The target was a toxin from Pseudomonadota, possibly a single domain of it: MGIGLAECAEAIREGRLLDQLESTNYPGQKIAVVEHNGYAFAVPYVENDEEIFLKTAFPSRKLTRKYLRN

The starting antibody Fv, with VH and VL each numbered sequentially, was: VH: QVQLVQSGAEVKKPGASVKVSCKASGYTFTSYGIHWVRQAPGQRLEWMGDIYSSSSNTGYNQKFKGRVTITRDTSASTAYMELSSLRSEDTAVYYCARQEGGSLDSWGQGTLVTVSS VL: DIVMTQSPLSLPVTPGEPASISCRSRQSRLINGVEPHLAWYLQKPGQSPQLLIYKVSNRASGVPDRFSGSGSGTDFTLKISRVEAEDVGVYYCFQLLLRRVTFGGGTKLEIK

Predicted complex (target, then binder):
């Protein structure tokens, strides 16, 4: 079960941001690593000076291990 | 209890560098980011940059790009801010602060850096 | 970036009277059309800033209930129901979104 984009936006506004990564495959795209309910999600996004547009959200076991389980 | 304890005041000449330390205690250092904020005498607070303590990924205010370097030492639970090519207008109190959620919830006591000839 | 303006810049208050401070963000970066959350800080004379209000209206630990925050969109307000001498200092509004940090210009609260 995933997370909706509205929930991702709220998580980001609440500062549940674990890291911020650059995309090597999509210039201009960044990836927010977002914590939600103890799990890490990769959230690709694009931005300009006025807005941040979240594209989607993927749960990630790898990111969860890296950032949330030592 | 969360504490951030900064290194002592510094007096520097123009052109020199300064490195201010910020030792954290009372929480898991790698779980929170650290921000650096300065305040020139009588002026507003000015954000300089931050570091994700877990990954050491940094972000900087463009105003300071090329002159500021933020690092951390996880074994010492300590963040550092180094400002190079100092000018008299860099005279300010420099603060570190922990990011919790969407705010800076704990602040260091501040480090006065005076740049004078 | 983000530009936040506070009013008033200086606020002289008689002890026991209420005070109200406004913060307006003009160019806040939105996330999917929604404004970032807003926080308030107090910097007492000679001290570091301390968090008063987070997420618009939540008081930080240890903050008296005479402080309240409200607002939405681009307009936010900090209210002090009965000003006390210990409330003297400079109040700053604050937003943080995806590593973009902005402070308001400050409102100096003084006892008259």
């Amino acid at each position: 079960m995933g997370i909706g984009l509205a929930e991702c936006a709220e998580a980001i506004r609440e500062g549940r941001l674990l890291d911020q990564l650059e995309s090597t495959n999509y210039p201009g795209q960044k990836i927010a690593v977002v914590e939600h309910n103890g799990y890490a999600f990769a959230v690709p996004y694009v931005e300009n000076d006025e807005e941040i547009f979240l594209k989607t959200a993927f749960p990630s076991r790898k990111l969860t291990r890296k950032y949330l389980r030592n | 209890q969360v504490q951030l304890v900064q290194s002592g005041a510094e007096v520097k000449k123009p052109g020199a560098s300064v490195k201010v330390s910020c030792k954290a205690s009372g929480y898991t250092f790698t779980s929170y980011g650290i921000h650096w904020v300065r305040q020139a005498p009588g002026q507003r607070l000015e954000w300089m940059g931050d570091i994700y303590s877990s990954s050491s990924n940094t972000g900087y205010n463009q105003k300071f790009k090329g002159r500021v370097t933020i690092t951390r030492d996880t074994s010492a639970s300590t963040a550092y801010m180094e400002l190079s090519s100092l000018r008299s207008e860099d005279t300010a109190v420099y603060y570190c602060a922990r990011q919790e959620g969407g705010s800076l919830d704990s602040w260091g006591q501040g480090t006065l850096v005076t740049v004078s000839s | 970036d983000i530009v936040m303006t506070q009013s008033p810049l200086s606020l002289p208050v008689t002890p026991g009277e209420p005070a109200s401070i406004s913060c307006r963000s003009r160019q806040s970066r939105l996330i999917n059309g929604v404004e970032p959350h807003l926080a308030w800080y107090l910097q007492k004379p000679g001290q570091s800033p301390q968090l008063l209000i987070y997420k618009v209206s939540n008081r930080a630990s240890g903050v008296p209930d005479r402080f309240s925050g409200s607002g939405s969109g681009t307009d936010f307000t900090l209210k002090i129901s009965r000003v006390e001498a210990e409330d003297v200092g400079v109040y700053y509004c604050f937003q943080l979104l995806l590593r973009r940090v902005t402070f308001g210009g400050g409102t100096k609260l003084e006892i008259k």

All structures and effects on binding described here were predicted by computation, and none was measured.

## VL N32V

Asn32 in CDR-L1 shared a backbone hydrogen bond with the toxin's Ile52, and both lay against Leu54 and bonded to its backbone. Predicted affinity fell with valine. The new residue only grazed Ile52, and VH Gly102 lost its bond to the toxin's Glu14. A branched, nonpolar side chain probably suited this stretch of loop poorly.

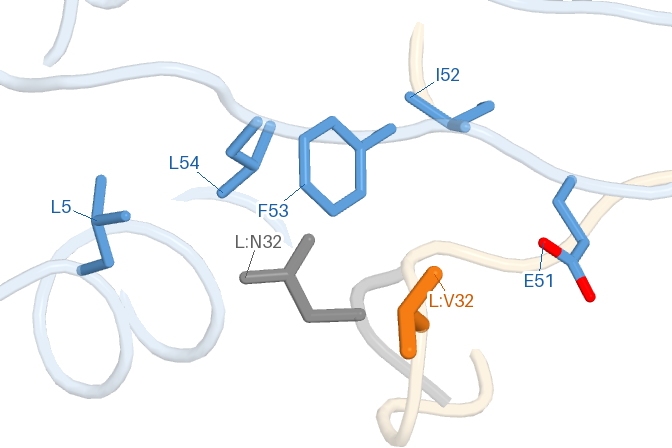
VL N32V near toxin Ile52 and Leu54, with the old side chain gray, the new one orange and toxin residues blue. Dashes in these pictures mark polar contacts in a single prediction; a bond that most other predictions lack is treated as absent in the text.

## VL L30M

Leu30 formed backbone hydrogen bonds with the toxin's Glu50 and Ile52 and rested against Glu51. Methionine left predicted affinity essentially unchanged, and the starting design remained the current lead. All these contacts survived, as might be expected of bonds made by the main chain.

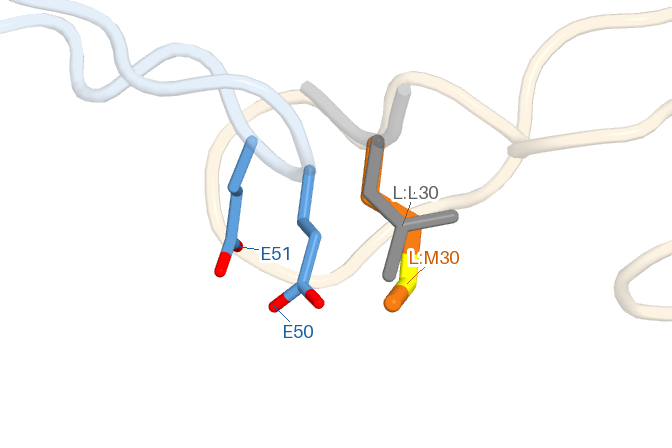
VL L30M beside toxin Glu50 and Glu51.

## VH G102F

Gly102 in CDR-H3 bonded backbone to backbone with the toxin's Glu14. This replacement lowered predicted affinity. Phenylalanine leaned on Glu14 but lost the hydrogen bond, suggesting that glycine's small size or flexibility allowed the close approach.

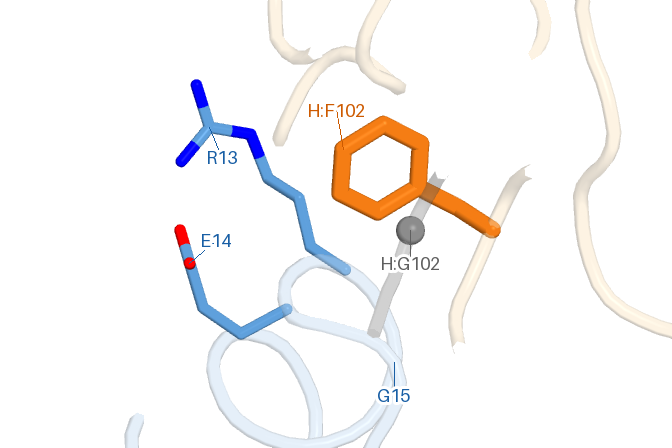
VH G102F with toxin Arg13, Glu14 and Gly15.

## VL P36L

Pro36 in CDR-L1 made only glancing contact with the toxin's Arg13. Predicted affinity held steady with leucine. It touched Arg13 just as lightly, so the larger side chain apparently found nothing more to grip.

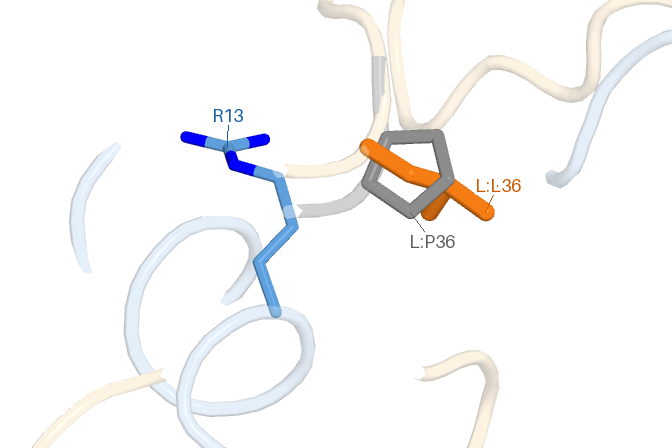
VL P36L near toxin Arg13.

## VH S55T

Ser55 in CDR-H2 was hydrogen-bonded to the toxin's Asp19. Threonine made no appreciable difference to predicted affinity. It gave up that bond and settled against the toxin's Tyr67, one contact perhaps offsetting the other.

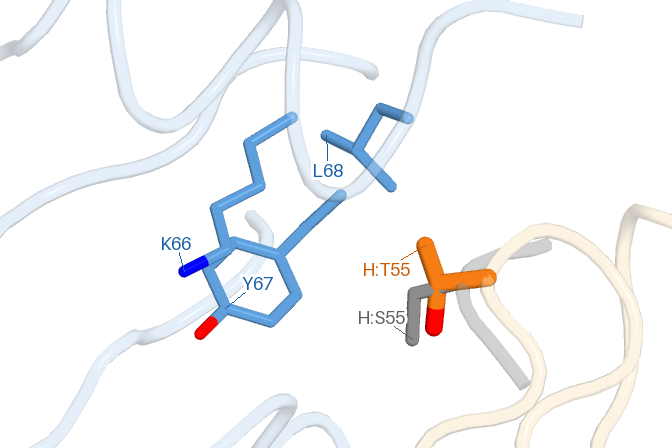
VH S55T near toxin Tyr67, with the old binder overlaid on the new pose.

## VL S28G

Ser28 in CDR-L1 just brushed the toxin's Glu50. Without its side chain, predicted affinity stayed level. Glycine made no lasting contact, which implied that serine had contributed little.

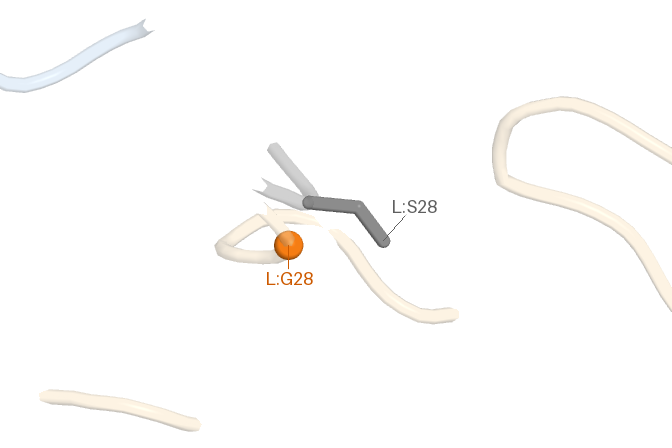
VL S28G, with no toxin residue close enough to be drawn.

## VL L30I

This variant put an isomer in place of Leu30, which lay against the toxin's Glu51 and paired with the backbone of Glu50 and Ile52. Predicted affinity dropped. Isoleucine kept those contacts, and only the neighboring VL Arg29 lost touch with Glu51, so contacts explained little. Since methionine had been tolerated, branching next to the backbone may have been the difficulty.

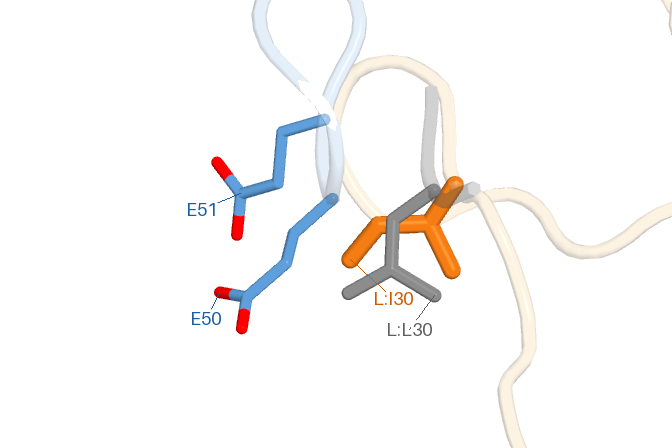
VL L30I beside toxin Glu50 and Glu51.

## VL S28N

Asparagine was tried in place of Ser28 and its faint contact with the toxin's Glu50. The result was no real change in predicted affinity. Yet Asn28 bonded to the backbone of the toxin's Asn48 and lay against Glu50 and Ile52. With glycine equally acceptable, contacts from this position seemed to count for little.

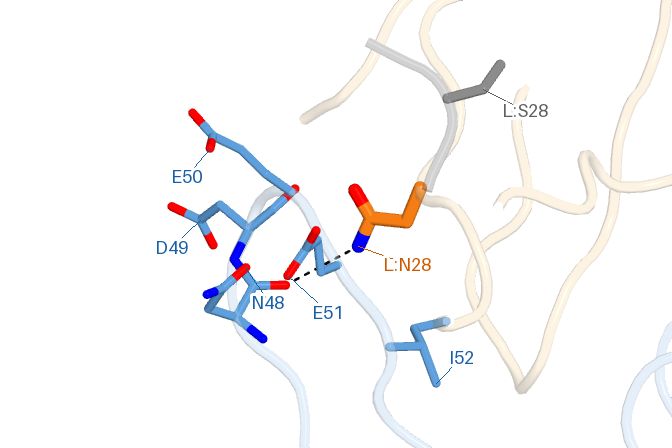
VL S28N with toxin Asn48, Glu50 and Ile52, the old binder overlaid on the new pose.

## VL H37G

His37 in CDR-L1 hydrogen-bonded to Glu10 and lay across Arg13 and Glu14, all on one toxin helix. Removing the ring brought a fall in predicted affinity. Glycine scarcely reached Arg13, and the backbone bond of VH Gly102 shifted from Glu14 to Arg13. The imidazole had probably supplied both a polar anchor and a surface for the helix to rest on.

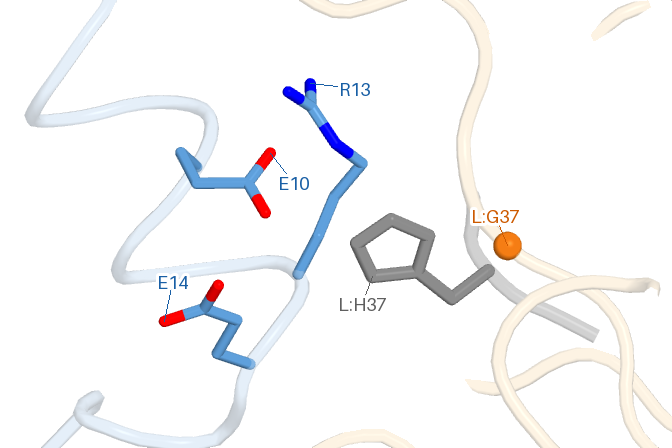
VL H37G facing toxin Glu10, Arg13 and Glu14.

## VL L97I

Leu97 in CDR-L3 nestled against the toxin's Ile12, Arg13 and Ile52. Predicted affinity was about the same with isoleucine. It met the same residues, so this largely nonpolar patch appeared to accept either shape.

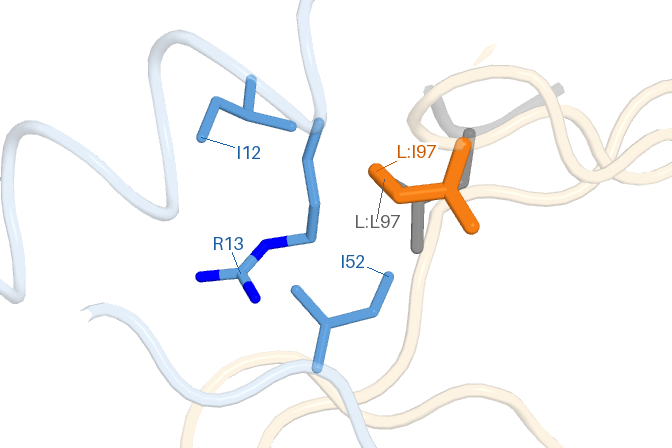
VL L97I against toxin Ile12, Arg13 and Ile52.

## VL P36S

Serine replaced Pro36, which had barely reached the toxin's Arg13. Predicted affinity declined. That faint contact persisted, but VL Arg29 lost its salt bridge to the toxin's Glu47, and VH Gly102 its bond to Glu14. As leucine had been tolerated, nonpolar bulk here may have helped to support the loop.

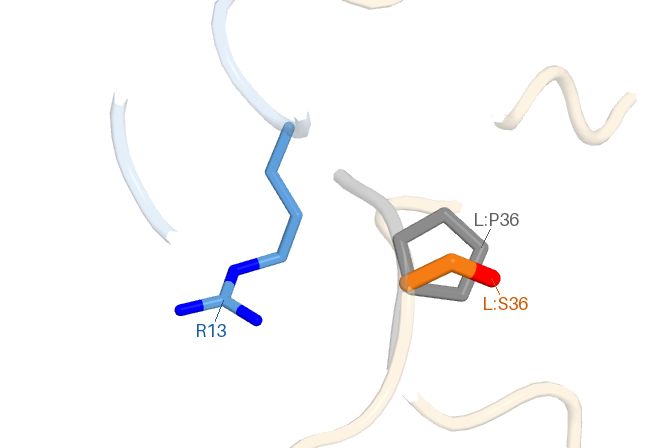
VL P36S near toxin Arg13.

## VL H37K

Lysine took the place of His37, the partner of the toxin's Glu10, Arg13 and Glu14. Predicted affinity fell, and the starting design was still the current lead. Despite the nearby glutamates, lysine formed no stable contact with the toxin. Together with the glycine variant, this suggested a need for histidine's compact ring that positive charge alone could not meet.

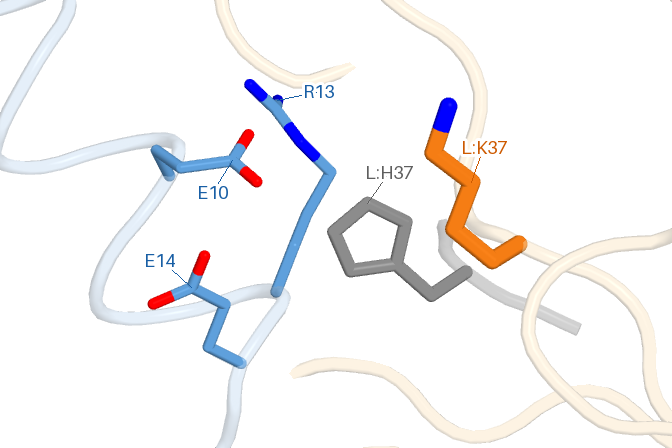
VL H37K facing toxin Glu10, Arg13 and Glu14.

## VL V34E

Val34 in CDR-L1 rested on the toxin's Arg13. With glutamate, predicted affinity rose, and this variant became the current lead. Glu34 also lay against Arg13, where opposite charges may have helped, although no salt bridge appeared. VL Asn32 gained contact with the toxin's Ala9 and lost its bonds to Ile52 and Leu54, so those bonds were evidently dispensable in this setting.

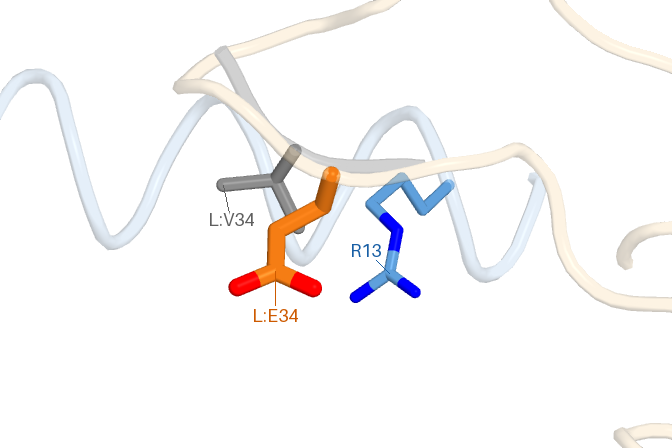
VL V34E beside toxin Arg13.

## VL G33Y

In the current lead, Gly33 of CDR-L1 lightly touched the toxin's Glu51. Tyrosine caused a large fall in predicted affinity. The ring gained no more than the same light contact, while VH Tyr52 and VL Leu98 lost interactions with the toxin's Gln20. These changes hardly explained so steep a fall; the loop may have needed a backbone conformation that favors glycine.

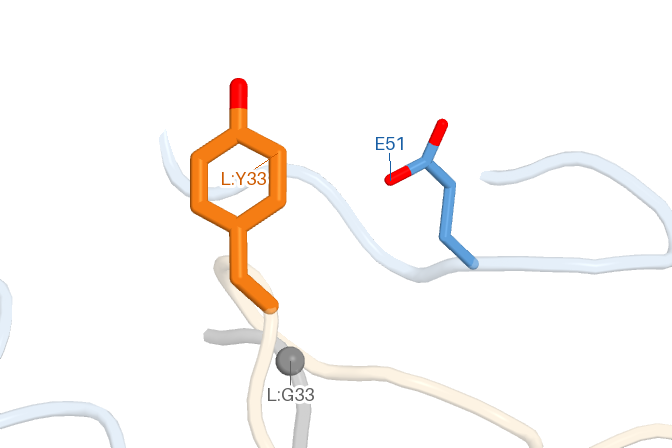
VL G33Y near toxin Glu51.

## VH Y52H

Tyr52 in CDR-H2 covered Leu18, Asp19 and Gln20 on a toxin strand and hydrogen-bonded to Gln20. Predicted affinity went down with histidine. Only the contact with Asp19 remained, probably because the smaller ring could not span the same stretch.

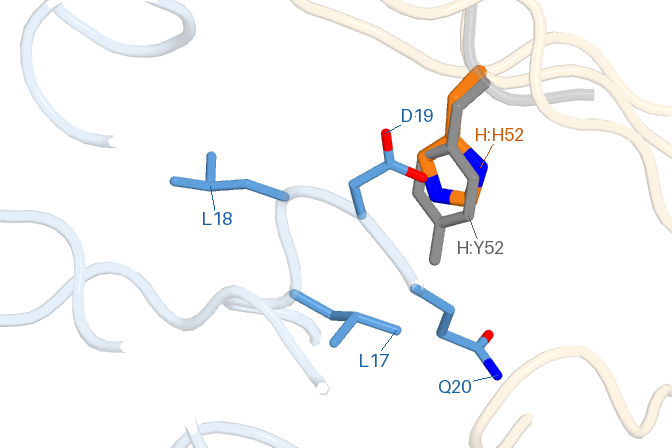
VH Y52H along toxin Leu18, Asp19 and Gln20.

## VL E35P

Glu35 in CDR-L1 hydrogen-bonded to the toxin's Arg13 through its own backbone. Proline raised predicted affinity and joined VL V34E in the current lead. The bond was retained, and the contacts offered no explanation for the gain. Proline restricts backbone rotation, and may have held the loop in a shape ready for binding.

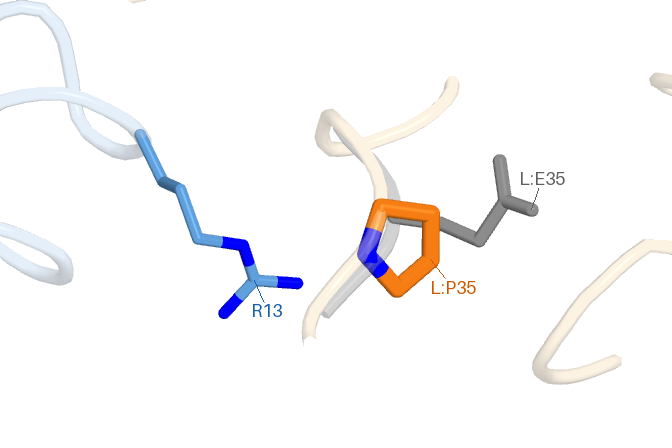
VL E35P beside toxin Arg13.

## VH G101S

Gly101 in CDR-H3 skimmed the toxin's Glu14 and Gly15. A rise in predicted affinity followed, and serine was carried forward. Ser101 formed a backbone-to-backbone hydrogen bond with Glu14, while VH Ser54 gained a bond to the backbone of the toxin's Leu18. Some contacts with Gln20 were lost. Serine may have steadied CDR-H3 and seated VH slightly differently.

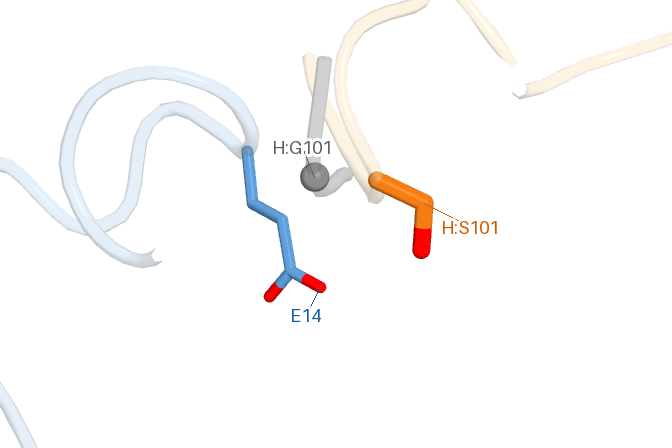
VH G101S beside toxin Glu14, with the old binder overlaid on the new pose.

## The final design and what the toxin favored

The best design combined VL V34E, VL E35P and VH G101S: VH: QVQLVQSGAEVKKPGASVKVSCKASGYTFTSYGIHWVRQAPGQRLEWMGDIYSSSSNTGYNQKFKGRVTITRDTSASTAYMELSSLRSEDTAVYYCARQESGSLDSWGQGTLVTVSS VL: DIVMTQSPLSLPVTPGEPASISCRSRQSRLINGEPPHLAWYLQKPGQSPQLLIYKVSNRASGVPDRFSGSGSGTDFTLKISRVEAEDVGVYYCFQLLLRRVTFGGGTKLEIK

Its predicted affinity was far above that of the starting design, and its interface was modelled with confidence.

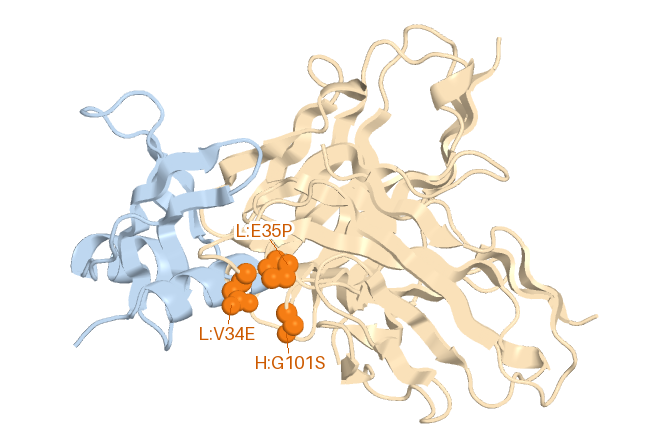
The final complex, with the toxin pale blue, the binder pale orange and side chains that differ from the start as orange spheres.

The predictions favored a binder built around the toxin helix bearing Glu10, Arg13 and Glu14, the site that all the retained replacements touched. VL His37 bonded to Glu10 and Arg13, and VL Lys55 formed salt bridges with both glutamates. Beside Arg13, glutamate was preferred to valine at VL 34, and proline to glutamate at VL 35. Small residues at VH 101 and 102, serine and glycine, brought their backbones to Glu14.

Aliphatic side chains at VL 31, 97 and 98 covered the nonpolar patch around the toxin's Ile12 and Ile52. On one flank, VL Arg29 paired with Glu47, and leucine or methionine at VL 30 bonded through its backbone to Glu50 and Ile52. On the other, the large ring of VH Tyr52 lay along Leu17 to Asp19, supported by small polar residues in CDR-H2. Of these positions, VL 29, 31, 55 and 98 were never varied, so their roles were inferred from the structures alone.

The predictions weighed most heavily against tyrosine at VL Gly33. They also disfavored phenylalanine at VH Gly102, branching next to the backbone at VL 30 and 32, serine at VL 36, glycine or lysine at VL 37, and a smaller ring at VH 52. Added contacts alone, as at VL 28, brought no predicted benefit.